Designing a minibinder against a bacterial Radical SAM protein

The target is a bacterial Radical SAM protein, with this sequence: MPKLLFVTVPTDEVLNKKGAVRFPGTEIAVQTLTEAGWDVEIIDPLWPGPLKRVQEGGIDAVLVSCFKAVPRSRDAASTLSRMEPDTPVYTVGVLQKDDAFRTMAPAVGVLRKVEELPQA

The starting binder, which is the first baseline, has this sequence: PTEEEVREYLELVRDEVYSLKISLGISRERARQFVRLVIAAVFRDDPEEGERYRDEFFAAAREVMNQ

A model of the two together, with the target as the first chain:
């Protein structure tokens, strides 16, 4: 079973000031990835955690969540693709039309469906 | 939540379902599951209000999935 490192901000963030609403996109993403046959490991984009984890081995691909515009996640995806080029890195979220990011990090794939992840 | 807040949540549902659809190719069943979780979170303290808005939340996700 291929191992996917899912780099995502823990999104327990509240959508409003009262009610402590958790937006469950990460949970649905994990379920979708698991259904597609991936062993999903979640890690915070806090640098250099994702890099150290990839360097420990056993990671077949990296998926970076950019659903929220978190600069740390963008930087992690870009830097990881450059520092560990043998480990495929993809993003999910709104980066598809971000020309600056696509120019800066051309090796980072922009995922359009789960089947585009490399099969080991 | 106020009526304005509900409208904001509906827009967030559309945005998140769209992102999940175009990035991961989620199924319609997964989109419905997402909506159920959102309703449970948003209306945790007022389930009757949640039932009143239920159809709108599912419609928002369905509209995105049909695009």
């Amino acid at each position: 079973m291929p191992k996917l490192l899912f780099v995502t901000v823990p999104t327990d963030e509240v959508l409003n000031k009262k009610g402590a609403v958790r937006f469950p996109g990460t949970e649905i993403a994990v379920q979708t990835l698991t259904e597609a046959g991936w062993d999903v490991e979640i890690i915070d984009p806090l640098w250099p955690g994702p890099l150290k984890r990839v360097q420990e081995g056993g990671i077949d691909a990296v998926l970076v969540s950019c659903f929220k515009a978190v600069p740390r996640s963008r930087d992690a995806a870009s830097t990881l693709s450059r520092m560990e080029p043998d480990t495929p890195v993809y993003t999910v979220g709104v980066l598809q039309k971000d020309d600056a990011f696509r120019t800066m990090a051309p090796a980072v794939g922009v995922l359009r469906k789960v089947e585009e992840l490399p099969q080991a | 939540p106020t009526e304005e807040e509900v409208r904001e949540y509906l827009e967030l549902v559309r945005d998140e379902v769209y992102s999940l659809k175009i990035s991961l190719g989620i199924s319609r069943e997964r989109a419905r599951q997402f909506v159920r979780l959102v309703i449970a979170a948003v209306f945790r303290d007022d389930p009757e209000e949640g039932e009143r808005y239920r159809d709108e939340f599912f419609a928002a996700a369905r509209e995105v999935m049909n695009q």

All structures and effects on binding described here are computed predictions, not laboratory measurements.

What happens when the binder takes S23L, L24V, R30Q and Q33N together? Its Ser23 and Leu24 touch target Val92 and hydrogen-bond to the target backbone. Its Arg30 and Gln33 contact target Ile28 and Gln31, and the arginine forms a salt bridge with target Glu35.

Result: The mutant scores far below the baseline. It has no reliable placement on the target, so no single change can be blamed.

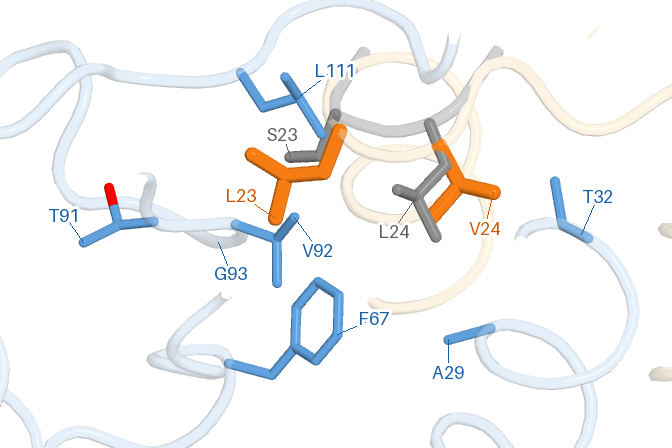
S23L and L24V are overlaid on the baseline pose near target Ala29, Val92 and Gly93, with old side chains gray, new ones orange and target residues blue. Each close-up shows one of several predicted models, with close polar atoms joined by dashes; only those that persist from model to model count as bonds in the text.

How does the combination I22D, S23Y, G25Q and F34R fare? Binder Ile22 and Gly25 graze the target around Arg112, binder Ser23 bonds to target Gly93, and binder Phe34 lies against target Phe23, Pro24, Gly25 and Ile28.

Result: The predicted effect is strongly negative, and the binding geometry is uncertain. A charge on a nonpolar patch or a large ring replacing serine could each be responsible.

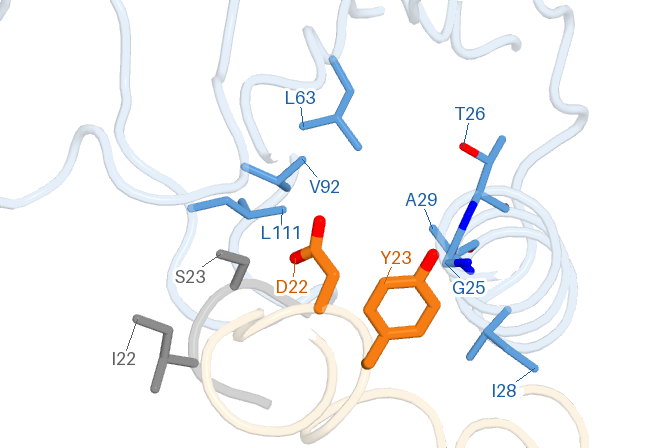
S23Y and I22D are superimposed on the baseline pose beside target Ala29, Leu63 and Val92.

What does R30K do alone? Arg30, in the binder's second helix, rests on target Ile28 and Gln31, hydrogen-bonds to the latter and pairs with target Glu35.

Result: This mutant scores above the baseline and replaces it. Lys30 keeps the salt bridge, the hydrogen bond and the contact with target Ile28. Elsewhere, binder Tyr9 trades target Leu15 for Val14 and Phe23, and binder Val13 also reaches that phenylalanine. Lysine may preserve the charge pairing while letting the first helix settle differently.

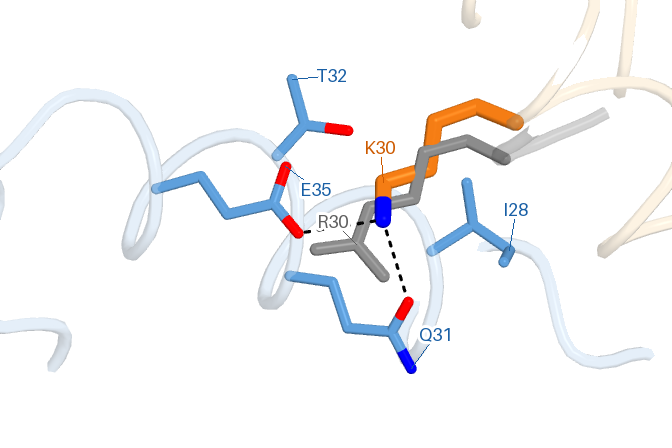
R30K is shown with target Ile28, Gln31, Thr32 and Glu35.

With Lys30 carried forward, what follows from E5K, L20I, I22V and A41E? Binder Leu20 sits against target Ile28, Ala29 and Phe67, while the other three residues only brush the target.

Result: The effect is predicted to be large and negative. Binder Ile20 touches target Gly25 and Phe67 but leaves Ile28 and Ala29, and binder Tyr9 and Val13 lose target Phe23. A backbone hydrogen bond from binder Val22 to target Gln96 apparently cannot offset the lost packing.

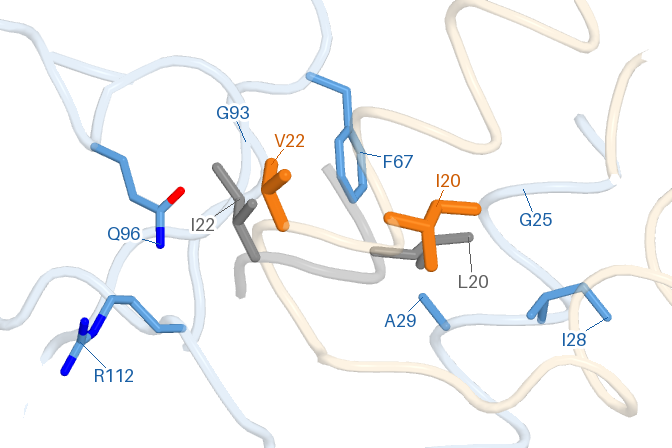
L20I and I22V appear among target Gly25, Ile28, Phe67 and Gln96.

What comes of Y9V, L24V, G25Q and A41I? Binder Tyr9 covers target Val14, Val21 and Phe23, and binder Leu24 meets target Ala29, Thr32 and Val92. The binder's Gly25 and Ala41 make only glancing contact.

Result: The mutant scores well below the baseline, with no dependable pose. Shrinking two packing residues is a plausible cause, though neither is isolated here.

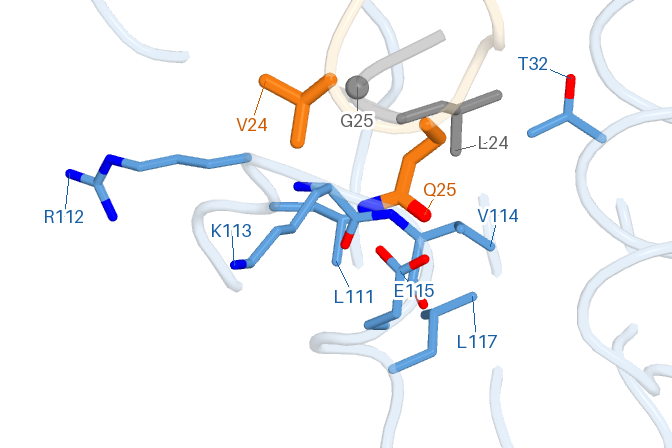
L24V and G25Q are laid over the baseline pose near target Thr32, Lys113 and Val114.

How do E8V, Y9P, I22T and L24F affect the design? In the binder, Glu8 has no lasting target contact and Ile22 very little, while Tyr9 and Leu24 make the contacts just described.

Result: The predicted effect is sharply negative. Binder Phe24 reaches target Phe6, Leu33 and Val114, but neighboring Ser23 exchanges its bonds to target Gly93 and Lys113 for one to Val114. Binder Pro9 retains only target Val14. The bulky ring may displace the helix end, and proline may distort the helix itself.

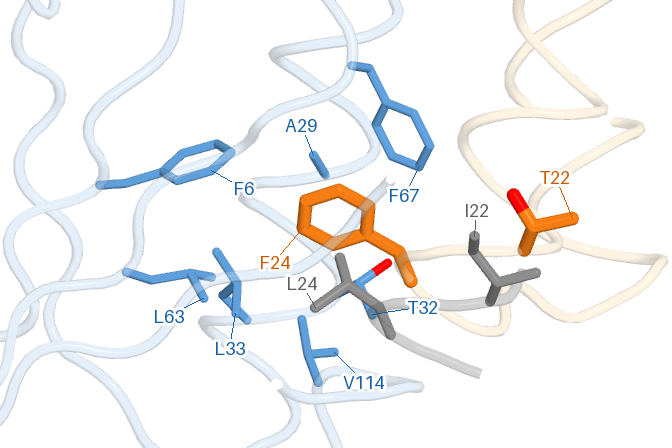
L24F and I22T are drawn with target Phe6, Ala29, Leu33 and Val114.

What is the effect of I22E by itself? Binder Ile22 lightly touches target Gly93, Val94, Gln96, Leu111 and Arg112.

Result: This change scores far below the baseline and leaves the binder's position unresolved. The faint original contacts do not explain so large a loss, although a carboxylate may be costly to shield from water here.

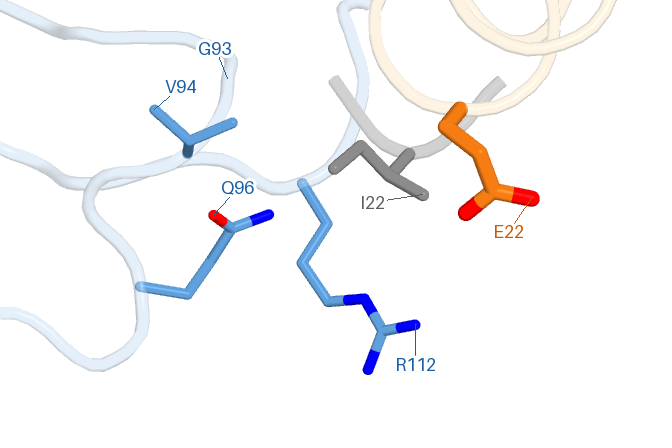
I22E is shown near target Gly93, Val94, Gln96 and Arg112.

What if the only change is K30Q? Binder Lys30 touches target Ile28, hydrogen-bonds to Gln31 and forms the salt bridge with Glu35.

Result: A strongly negative effect is predicted. Binder Gln30 hydrogen-bonds to target Thr32 and Glu35, but the salt bridge is gone, and binder Gln33 loses its bond to target Gln31. Since both arginine and lysine pair with the glutamate, positive charge seems to be what this position needs.

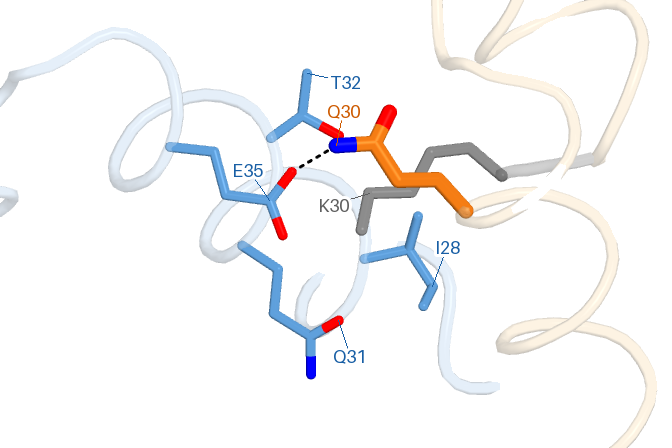
K30Q appears beside target Ile28, Gln31, Thr32 and Glu35.

How does L24V behave on its own? Leu24 ends the binder's first helix, nestling against target Ala29, Thr32 and Val92 and sharing a backbone hydrogen bond with Val114.

Result: The mutant scores far below the baseline. Valine contacts target Ala29, Thr32 and Leu33 but loses Val92 and the backbone bond. The binder shifts, and its Glu16 leaves target Phe23 and pairs with target Lys68. The shorter, beta-branched side chain probably cannot fill this site without moving the helix.

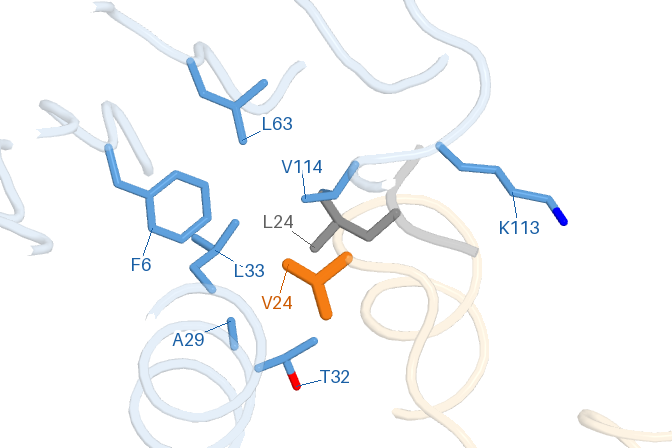
L24V is shown among target Ala29, Thr32, Leu33 and Val114.

What do I22E, S23Y, L24E and K30Q do together? The first three replace the binder residues facing the target around Val92 and Gly93, and the fourth replaces the partner of target Glu35.

Result: Their predicted effect is heavily negative, and no trustworthy pose emerges. That agrees with I22E and K30Q alone, and leaves the share of the other two changes unknown.

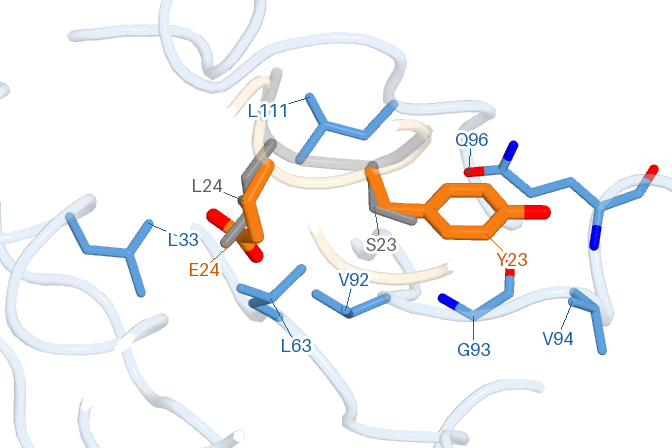
S23Y and L24E are placed on the baseline pose near target Leu33, Val92 and Gly93.

What happens with V38W? Val38, in the binder's second helix, leans on target Phe23 and Pro24.

Result: Tryptophan scores far below the baseline, and the complex cannot be placed with confidence. Its double ring is probably too large for a space that valine fits.

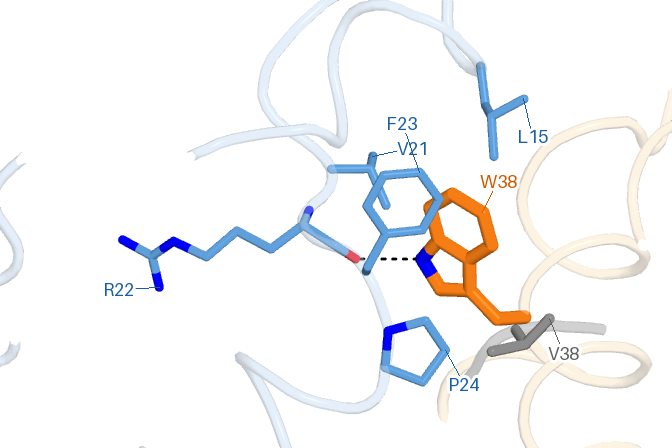
V38W is drawn with target Val21, Arg22, Phe23 and Pro24.

Where does L20V leave the design? Binder Leu20 spans target Ile28, Ala29 and Phe67.

Result: The predicted effect is severely negative, with no settled pose to inspect. Valine may be too short to bridge these residues. Shape may matter too, since isoleucine, also beta-branched, loses part of this packing in the earlier combined mutant.

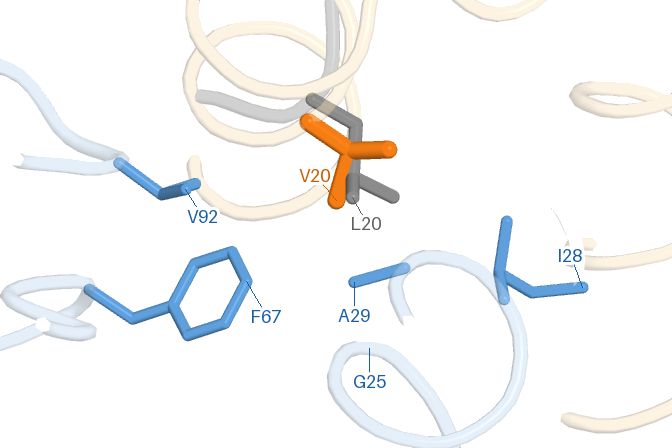
L20V is overlaid on the baseline pose beside target Ile28, Ala29 and Phe67.

What does S19V bring? Binder Ser19 lies against the ring of target Phe67.

Result: The mutant scores about level with the baseline and is not kept. Valine holds that contact and adds target Cys66, while binder Lys30 loses its hydrogen bond to target Gln31. The gain and loss may cancel, or both may be minor.

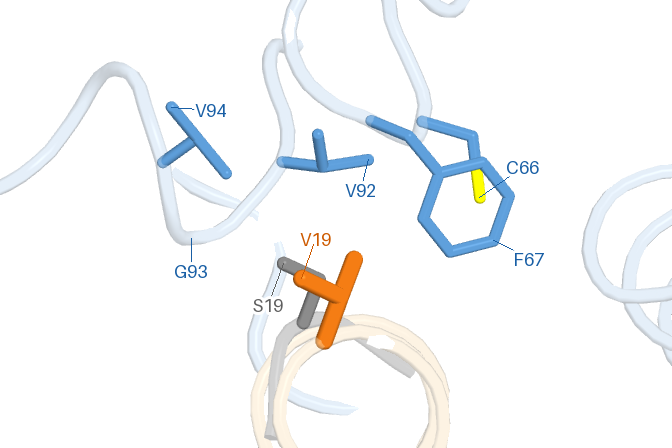
S19V appears next to target Cys66, Phe67 and Val92.

How does L20Q compare with the baseline? The binder's leucine has nonpolar partners in target Ile28, Ala29 and Phe67.

Result: It scores far below, and its placement is unreliable. Glutamine has the reach that valine lacks but ends in a polar amide, which suggests that this site needs hydrophobic character as well as leucine's shape.

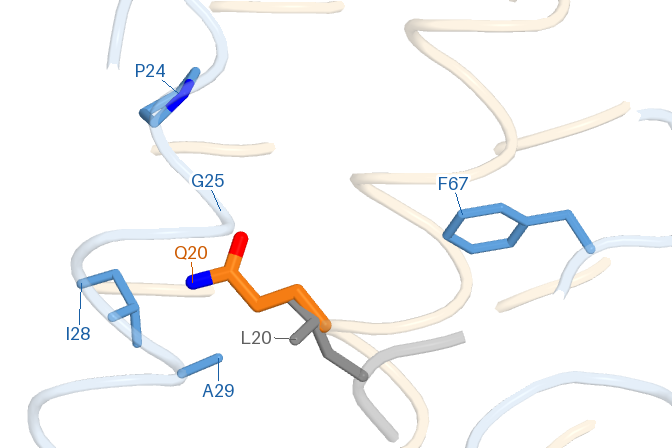
L20Q is shown with target Gly25, Ile28, Ala29 and Phe67.

What follows from L24R? Binder Leu24 occupies the space between target Ala29, Thr32 and Val92.

Result: The prediction is a large negative effect, without a clear binding mode. A long, charged side chain is probably a poor match for this mostly nonpolar site.

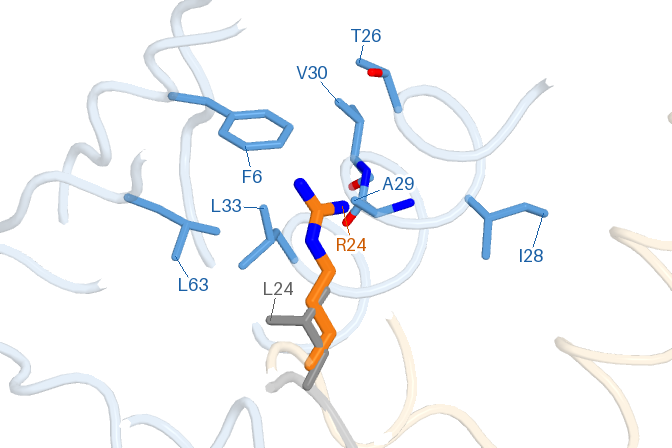
L24R is superimposed on the baseline pose among target Phe6, Ala29, Leu33 and Leu63.

What difference does L12A make? Leu12, in the binder's first helix, contacts target Val14 and Phe23.

Result: The predicted effect is roughly neutral, and the baseline stays. Alanine still touches both target residues, so the rest of the leucine side chain appears to add little.

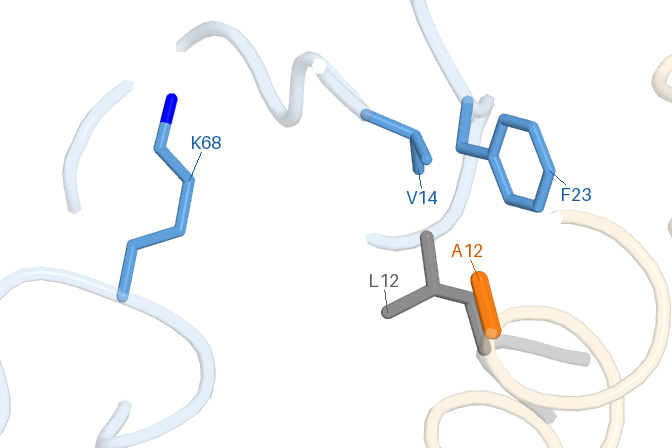
L12A is drawn near target Val14, Phe23 and Lys68.

How does the set V6I, R32E, F34I and A41R fare? Binder Val6 and Arg32 have no consistent target contact. Binder Phe34 rests on target Pro24, Gly25 and Ile28, and binder Ala41 skims target Val21 and Arg22.

Result: The predicted effect is positive, and all four changes enter the baseline. Binder Arg41 hydrogen-bonds to the backbone of target Arg22 and forms a salt bridge with target Glu27. Binder Ile34 keeps target Pro24 and Ile28, binder Leu20 picks up target Gly25, and binder Ile6 and Glu32 stay off the interface. The binder's Val13 loses target Phe23, and its Lys30 no longer hydrogen-bonds to target Gln31. The new arginine contacts are a plausible source of the gain, but the changes are not tested separately.

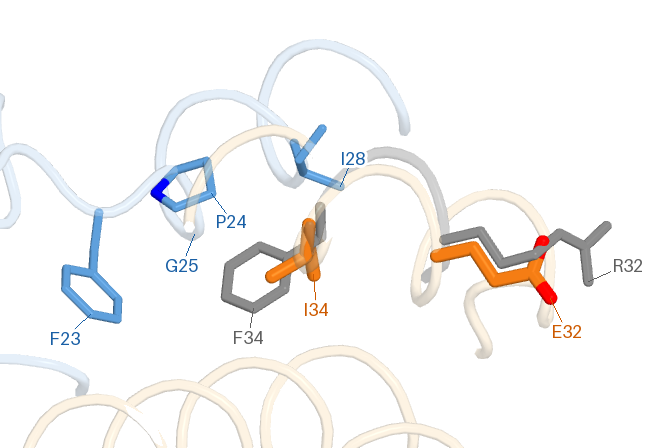
F34I and R32E are shown with target Phe23, Pro24, Gly25 and Ile28.

On this baseline, what does R41K do? Binder Arg41 links the backbone of target Arg22 with the side chain of target Glu27.

Result: The mutant scores far below the baseline. Lysine makes neither interaction and merely grazes target Pro24, while binder Gln33 loses its bond to target Gln31. Charge alone seems insufficient here, probably because arginine's longer reach and broad guanidinium group let it engage both partners.

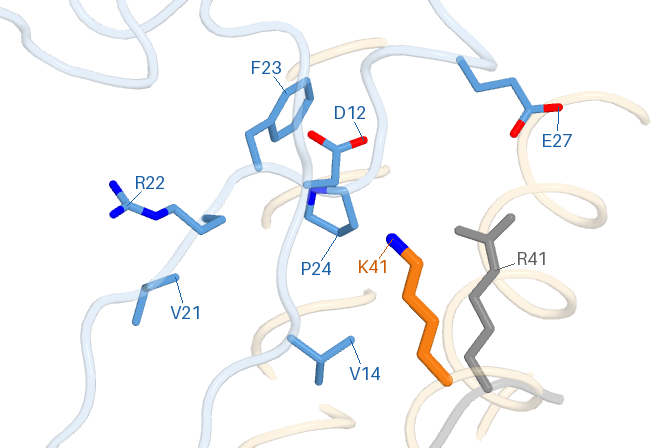
R41K appears with target Arg22, Pro24 and Glu27.

What comes of combining E16W, I22W, S23L and K30I? Binder Glu16 touches target Phe23 and bonds to the backbone of target Gly25. Binder Ile22 contacts target Gln96 and Lys97, binder Ser23 bonds to target Gly93, Gln96 and Lys113, and binder Lys30 pairs with target Glu35.

Result: The predicted effect is strongly negative, and no reliable pose is found. Added bulk, lost side-chain hydrogen bonds and the missing salt bridge could all contribute.

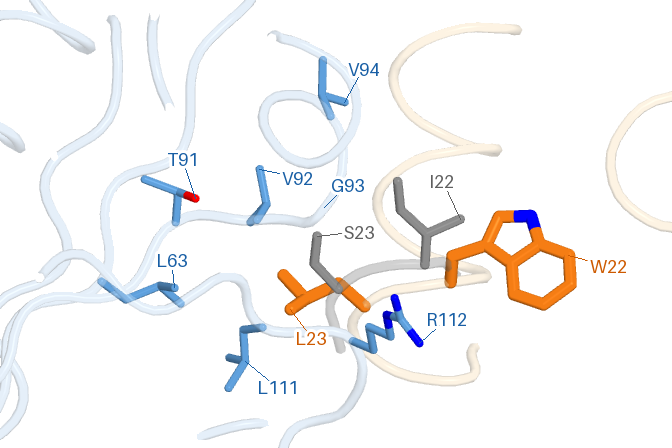
S23L and I22W are laid over the baseline pose near target Val92, Gly93 and Leu111.

The best design overall carries V6I, R30K, R32E, F34I and A41R. It scores far above the starting binder, and its interface is predicted with confidence. Its sequence is: PTEEEIREYLELVRDEVYSLKISLGISREKAEQIVRLVIARVFRDDPEEGERYRDEFFAAAREVMNQ

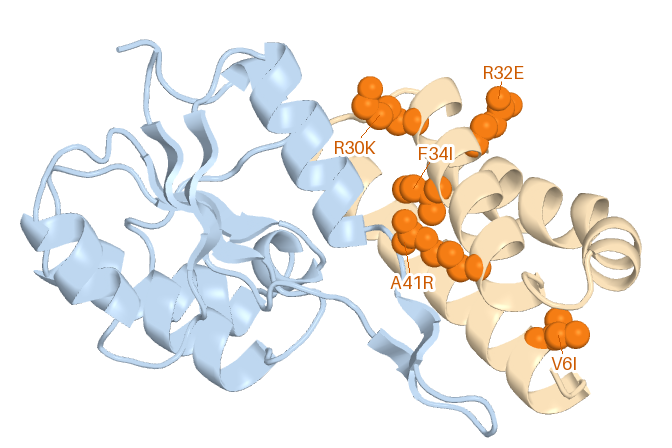
The whole final complex shows the target in pale blue and the binder in pale orange, with side chains that differ from the start as orange spheres.

Against this target, the predictions favor a closely fitted hydrophobic center. That means leucine at binder position 20, against target Ile28, Ala29 and Phe67, and leucine at binder position 24, against target Ala29, Thr32 and Val114. Beside them, the best design keeps Ile22 and a small, hydrogen-bonding Ser23, although the serine is only ever changed alongside other residues. Medium-sized nonpolar side chains at binder positions 34 and 38 cover the patch formed by target Phe23, Pro24 and Ile28.

Around that center, the predictions favor two positive charges on the binder: lysine over arginine at position 30, facing target Glu35, and arginine over lysine at position 41, facing target Glu27 and the backbone of target Arg22. Binder positions 12 and 19 appear more forgiving, accepting alanine and valine respectively. For predicted binding, the binder choices to avoid are valine at 20 or 24, a polar side chain at 20, a charge at 24, an acid at 22, a neutral residue at 30 and a bulky ring at 38.